Side-chain substitutions in a nanobody designed against a DNA polymerase sliding clamp

The target was the DNA polymerase sliding clamp from Thermoprotei, or possibly one domain of it.

Target sequence: MTVKCEAYLVEEALQSIKNALLKYLQASCKRVLAMVRLTGQRRVRIDFYGLYNYYEGTESFPRFIDAYSYAVQCTSLDTVSQVLGGVVSEGGESGYQLVLSIERFEDVCREVSIQSEEQS

Starting nanobody, numbered sequentially along the chain: QVQLVESGGGLVQAGGSLRLSCAASGRTFSVNGVGWFRQAPGKEREIVGAINLLLDKTYYADSVRGRVTISRDYAQNTVYLQMNSLKPEDTAVYYCAAGRRADGDALLSPKNYDYWGQGTQVTVSS

Every structure and every statement about binding came from computation, not measurement.

The first mutant carried R100→V in CDR3. The arginine had packed against target D107 and formed a salt bridge with it, while lying near the like charge of target R110. The substitution reduced predicted binding, so the starting design remained the reference. The mutant could not be placed reliably on the target. Valine is short and uncharged, which suggested that the salt bridge mattered in this pose.

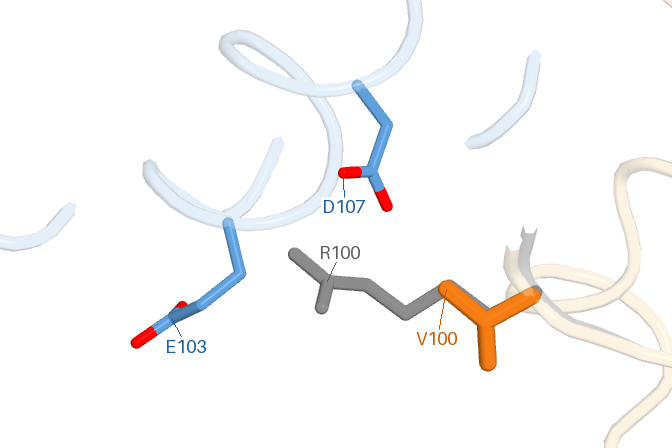
R100→V, overlaid on the earlier design's pose near target E103 and D107, with the old side chain gray, the new one orange and target residues blue. Here and below, any dashes link polar atoms that lie close in one sampled model; only those that persist from model to model count as bonds in the text.

In CDR1, F29→T replaced a residue whose backbone was hydrogen-bonded to target R104. This mutant was predicted to bind more tightly and became the reference. T29 kept the bond and also packed against target Q82, perhaps because a small polar side chain suited that glutamine better than an aromatic ring did.

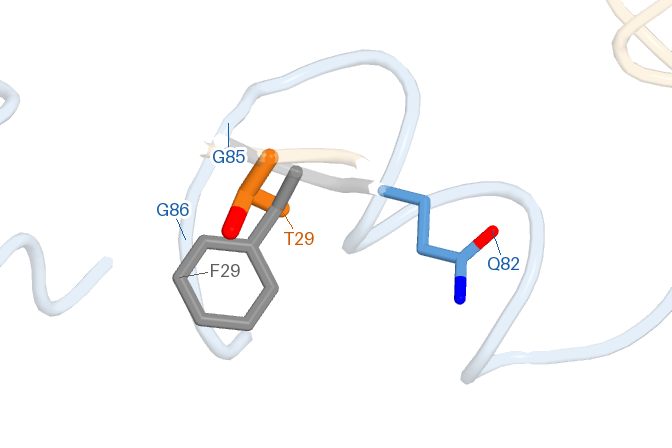
F29→T beside target Q82, G85 and G86.

The next mutant combined L54→H in CDR2 with D103→S in CDR3. L54 had packed against target V108 and E111 and made a backbone hydrogen bond to target K18, while D103 had lain near the like-charged target E111. The prediction was a much worse binder, and the reference stood. No dependable pose emerged. A polar ring may have fitted the leucine's site poorly, but the two effects could not be separated.

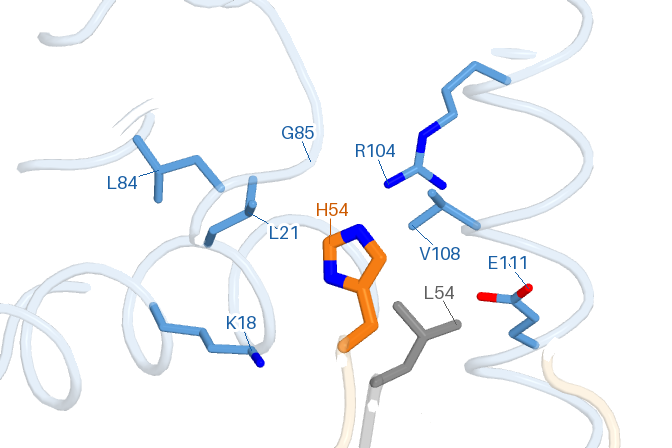
L54→H among target K18, R104, V108 and E111.

The same residues, with the same original contacts, were then changed by L54→E and D103→Y. The modelled hold on the target was far looser, and the pair was discarded. The binding mode was again uncertain. Glutamate would have brought negative charge toward target D107 and E111, although tyrosine may also have contributed.

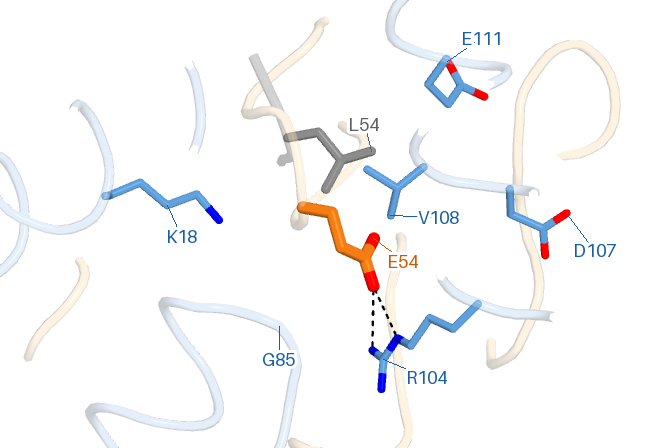
L54→E among target K18, R104, D107, V108 and E111.

Another mutant paired G26→E in CDR1 with L53→E in CDR2. G26 had only grazed target Q82, and the backbone of L53 had bonded to target K18. The result was a large loss of predicted affinity, and neither substitution was kept. With no trustworthy model of the complex, the cause remained unclear.

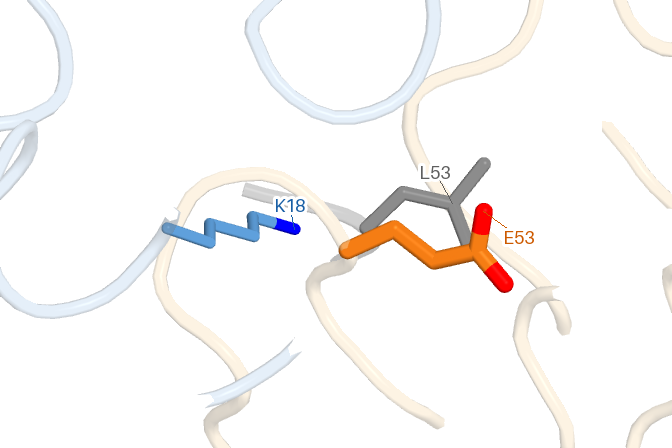
L53→E beside target K18.

D103→R reversed the charge of the aspartate near target E111. It strengthened predicted binding and gave a new reference. R103 packed against E111 and made a backbone hydrogen bond to it. Binder T28 gained a hydrogen bond to target Q82, and binder R101 gained a salt bridge to E111 while approaching target R110, though binder N52 lost its bond to E111. Relief of charge repulsion probably helped. Serine and tyrosine had also removed that charge, but any benefit could have been masked by the accompanying changes at position 54.

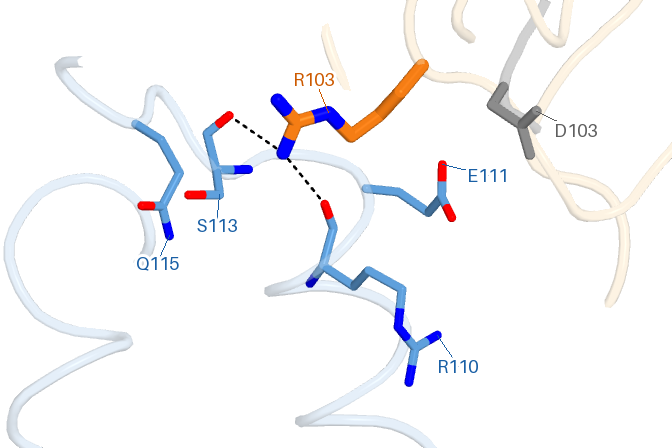
D103→R near target R110, E111, S113 and Q115.

L54→R was then tested alone. In this reference, the leucine had packed against target E111 and V112, with its backbone bonded to target K18. The mutant was predicted to bind more loosely and was set aside. R54 packed against target V108 and E111 and formed a salt bridge with the latter, but lay near positive target R104. The bond from binder T29 to R104 and the salt bridge from binder R100 to target D107 both disappeared. Together with the histidine and glutamate mutants, this suggested that the site preferred a nonpolar side chain.

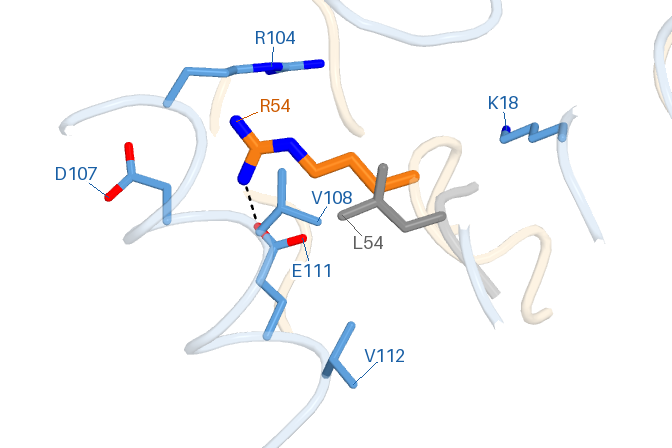
L54→R among target K18, R104, D107, V108, E111 and V112.

K57→S in CDR2 and L108→F in CDR3 altered two residues with no lasting contact with the target. The pair gave a better binder by prediction and joined the reference. Neither new residue made a steady contact either. Binder R101 moved away from target R110, but it also lost its salt bridge to target E111, and binder R103 lost its backbone bond there. The contacts did not explain the gain.

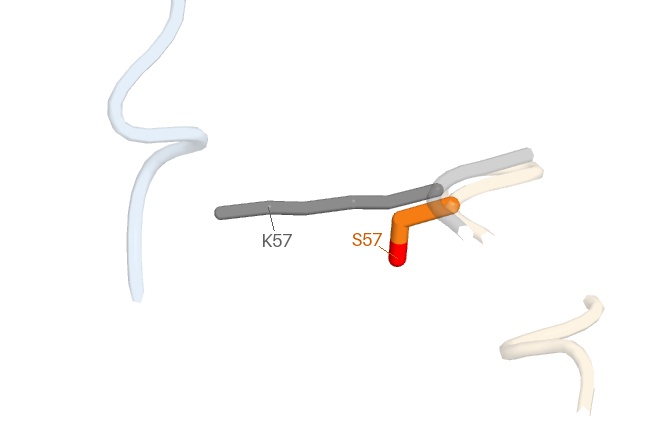
K57→S, with no target residue close enough to be drawn.

The following mutant combined L55→I in CDR2 with G99→A and G104→S in CDR3. L55 had packed against target V112, whereas neither glycine had touched the target consistently. The modelled grip became tighter, and all three were carried forward. I55 packed against target E111, V112 and Q115, and S104 bonded to E111 through both backbone and side chain, while A99 stayed out of contact. Binder L54 traded its contacts with target K18 and E111 for packing on target R104 and D107. Binder D56 now packed against K18, and binder R100 lost its salt bridge to D107. Broader packing and the serine's bonds plausibly helped, but no single substitution could be credited.

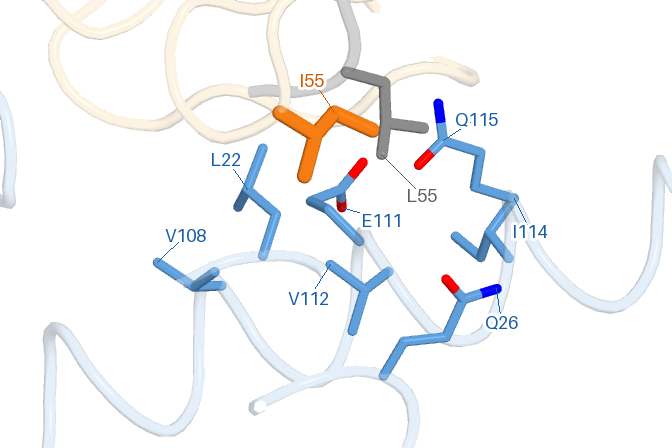
L55→I near target L22, V108, E111, V112 and Q115.

T29→V in CDR1 was next combined with N52→S and D56→K in CDR2. T29 had packed against target Q82, N52 had regained its hydrogen bond to target E111, and D56 had packed against target K18 in a salt bridge. Predicted affinity fell sharply, leaving the reference unchanged. The mutant had no well-defined pose. A lysine facing K18 would turn attraction into repulsion, a likely cause, though not an isolated one.

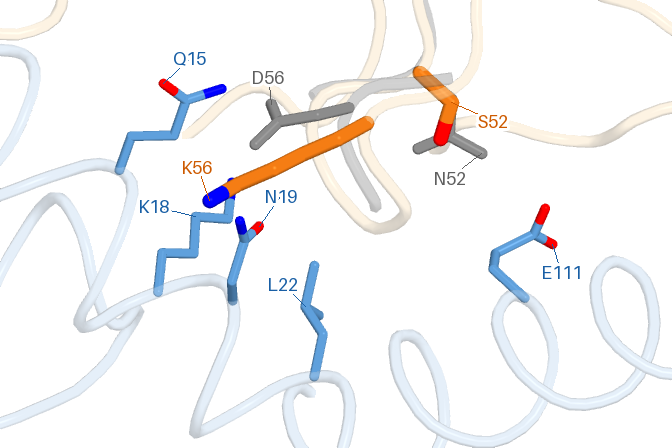
D56→K and N52→S, overlaid on the earlier design's pose near target Q15, K18, N19, L22 and E111.

N52→Q lengthened the side chain bonded to target E111, and in the same mutant R101→L replaced a CDR3 arginine that had formed a salt bridge with target D107 near target R110. Together they weakened predicted binding and were dropped. Q52 only packed against E111, and L101 made no stable contact. New packing by binder I55 on target L22 and binder A102 on D107 apparently did not offset the lost polar bonds and the lost packing of binder D56 on target K18.

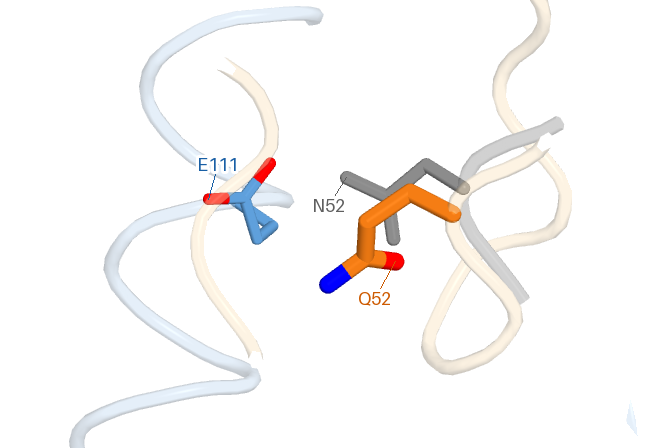
N52→Q beside target E111.

L53→T changed the residue whose backbone bonded to target K18. This mutant was expected to bind less tightly than the reference and was not retained. T53 preserved that bond, but binder N32 lost its hydrogen bond to target R104. Since the glutamate-containing mutant had also fared worse, leucine may have helped to position the neighboring loops.

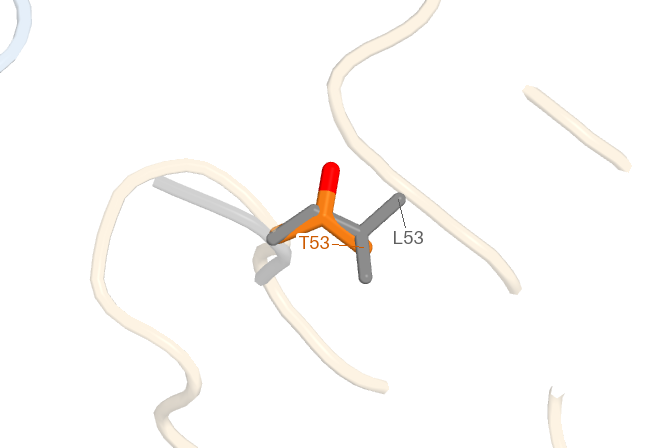
L53→T, with no target residue close enough to be drawn.

I55→L restored leucine where isoleucine had packed against target E111, V112 and Q115, and was accompanied by S109→N at a CDR3 position without steady contacts. The computed result was a much worse binder, so the reference stayed. L55 touched the same residues, and N109 made no lasting contact. However, binder T28 lost its bond to target Q82, and binder L54 and D56 lost their packing on target R104 and K18, respectively. Isoleucine's branching may have seated the loop better, but an indirect effect of N109 was also possible.

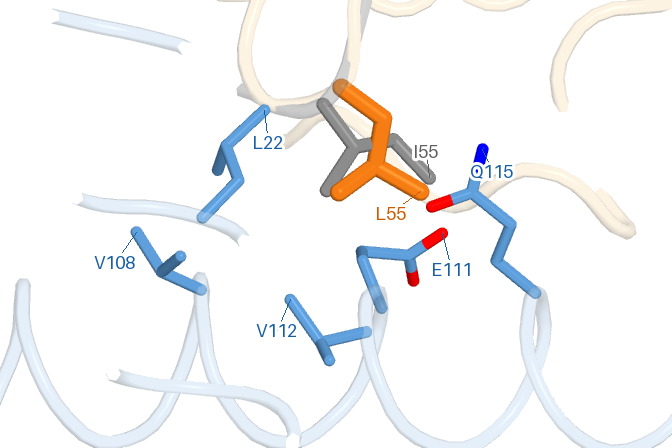
I55→L near target L22, V108, E111, V112 and Q115.

N32→G in CDR1 was paired with R101→K. N32 had been hydrogen-bonded to target R104, and R101 had held the salt bridge to target D107. The predicted hold was far looser, and both were rejected. Neither replacement engaged the target steadily, and binder D56 no longer packed on target K18. Glycine has no side chain to bond with, and lysine's charge alone seemed unable to replace arginine's longer reach and forked tip.

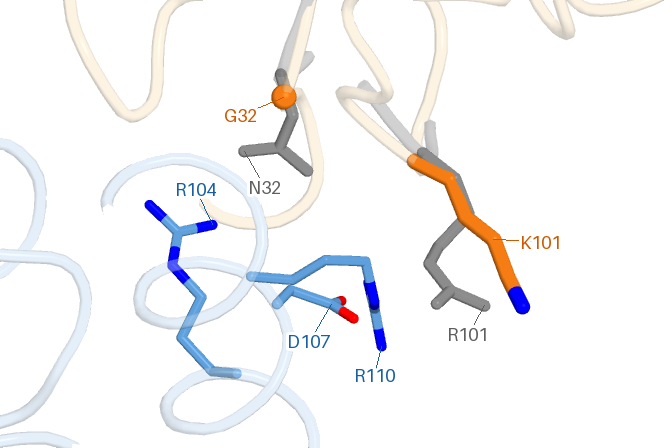
R101→K and N32→G near target R104, D107 and R110.

I55→H placed a polar ring where isoleucine had packed against target E111, V112 and Q115. Predicted affinity dropped steeply, and the reference was kept. H55 gained a hydrogen bond to E111 and still packed on E111 and Q115, but lost V112, while binder D56 lost its packing on target K18. The new bond probably could not compensate for the lost packing.

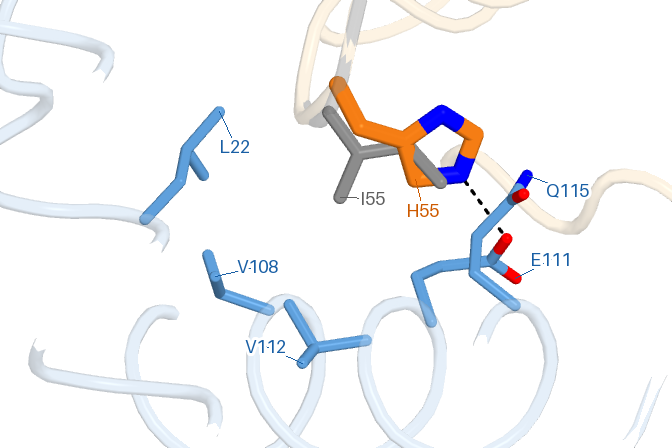
I55→H near target L22, V108, E111, V112 and Q115.

The best design therefore carried F29→T, L55→I, K57→S, G99→A, D103→R, G104→S and L108→F. It was predicted to bind far better than the starting nanobody, with a confidently modelled interface.

Final sequence: QVQLVESGGGLVQAGGSLRLSCAASGRTTSVNGVGWFRQAPGKEREIVGAINLLIDSTYYADSVRGRVTISRDYAQNTVYLQMNSLKPEDTAVYYCAAARRARSDALFSPKNYDYWGQGTQVTVSS

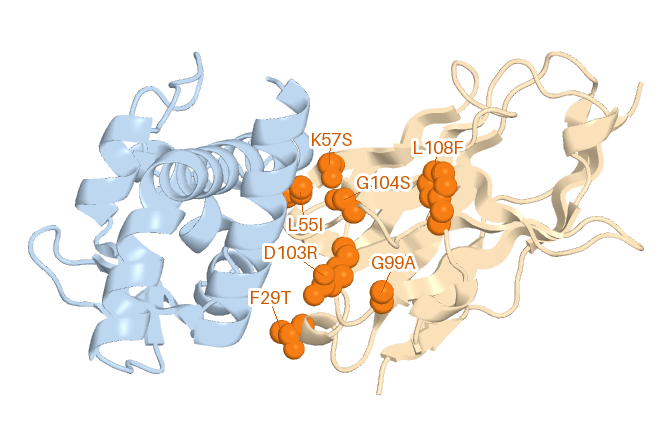
The final complex, with the target pale blue, the binder pale orange and side chains that differ from the start shown as orange spheres.

On this helical surface, the predictions favored nonpolar packing surrounded by well-matched polar groups. They favored binder L54 against target V108 and I55 against target V112, with leucine retained at 53. Framework Y74, never varied, packed against target E11, L14, Q15, K18 and V83. Around these, the preferred design placed binder T28 and T29 at target Q82, N32 at target R104, acidic D56 at target K18, R101 at target D107, and the hydrogen-bond donors N52 and S104 at target E111. Several of these preferences rested on combined substitutions and were less certain.

The predictions argued against polar or charged residues at binder positions 54 and 55, negative charge at 103, positive charge facing target K18, and removal of the arginine that paired with target D107. A new salt bridge or hydrogen bond was not favored when it came at the expense of existing contacts.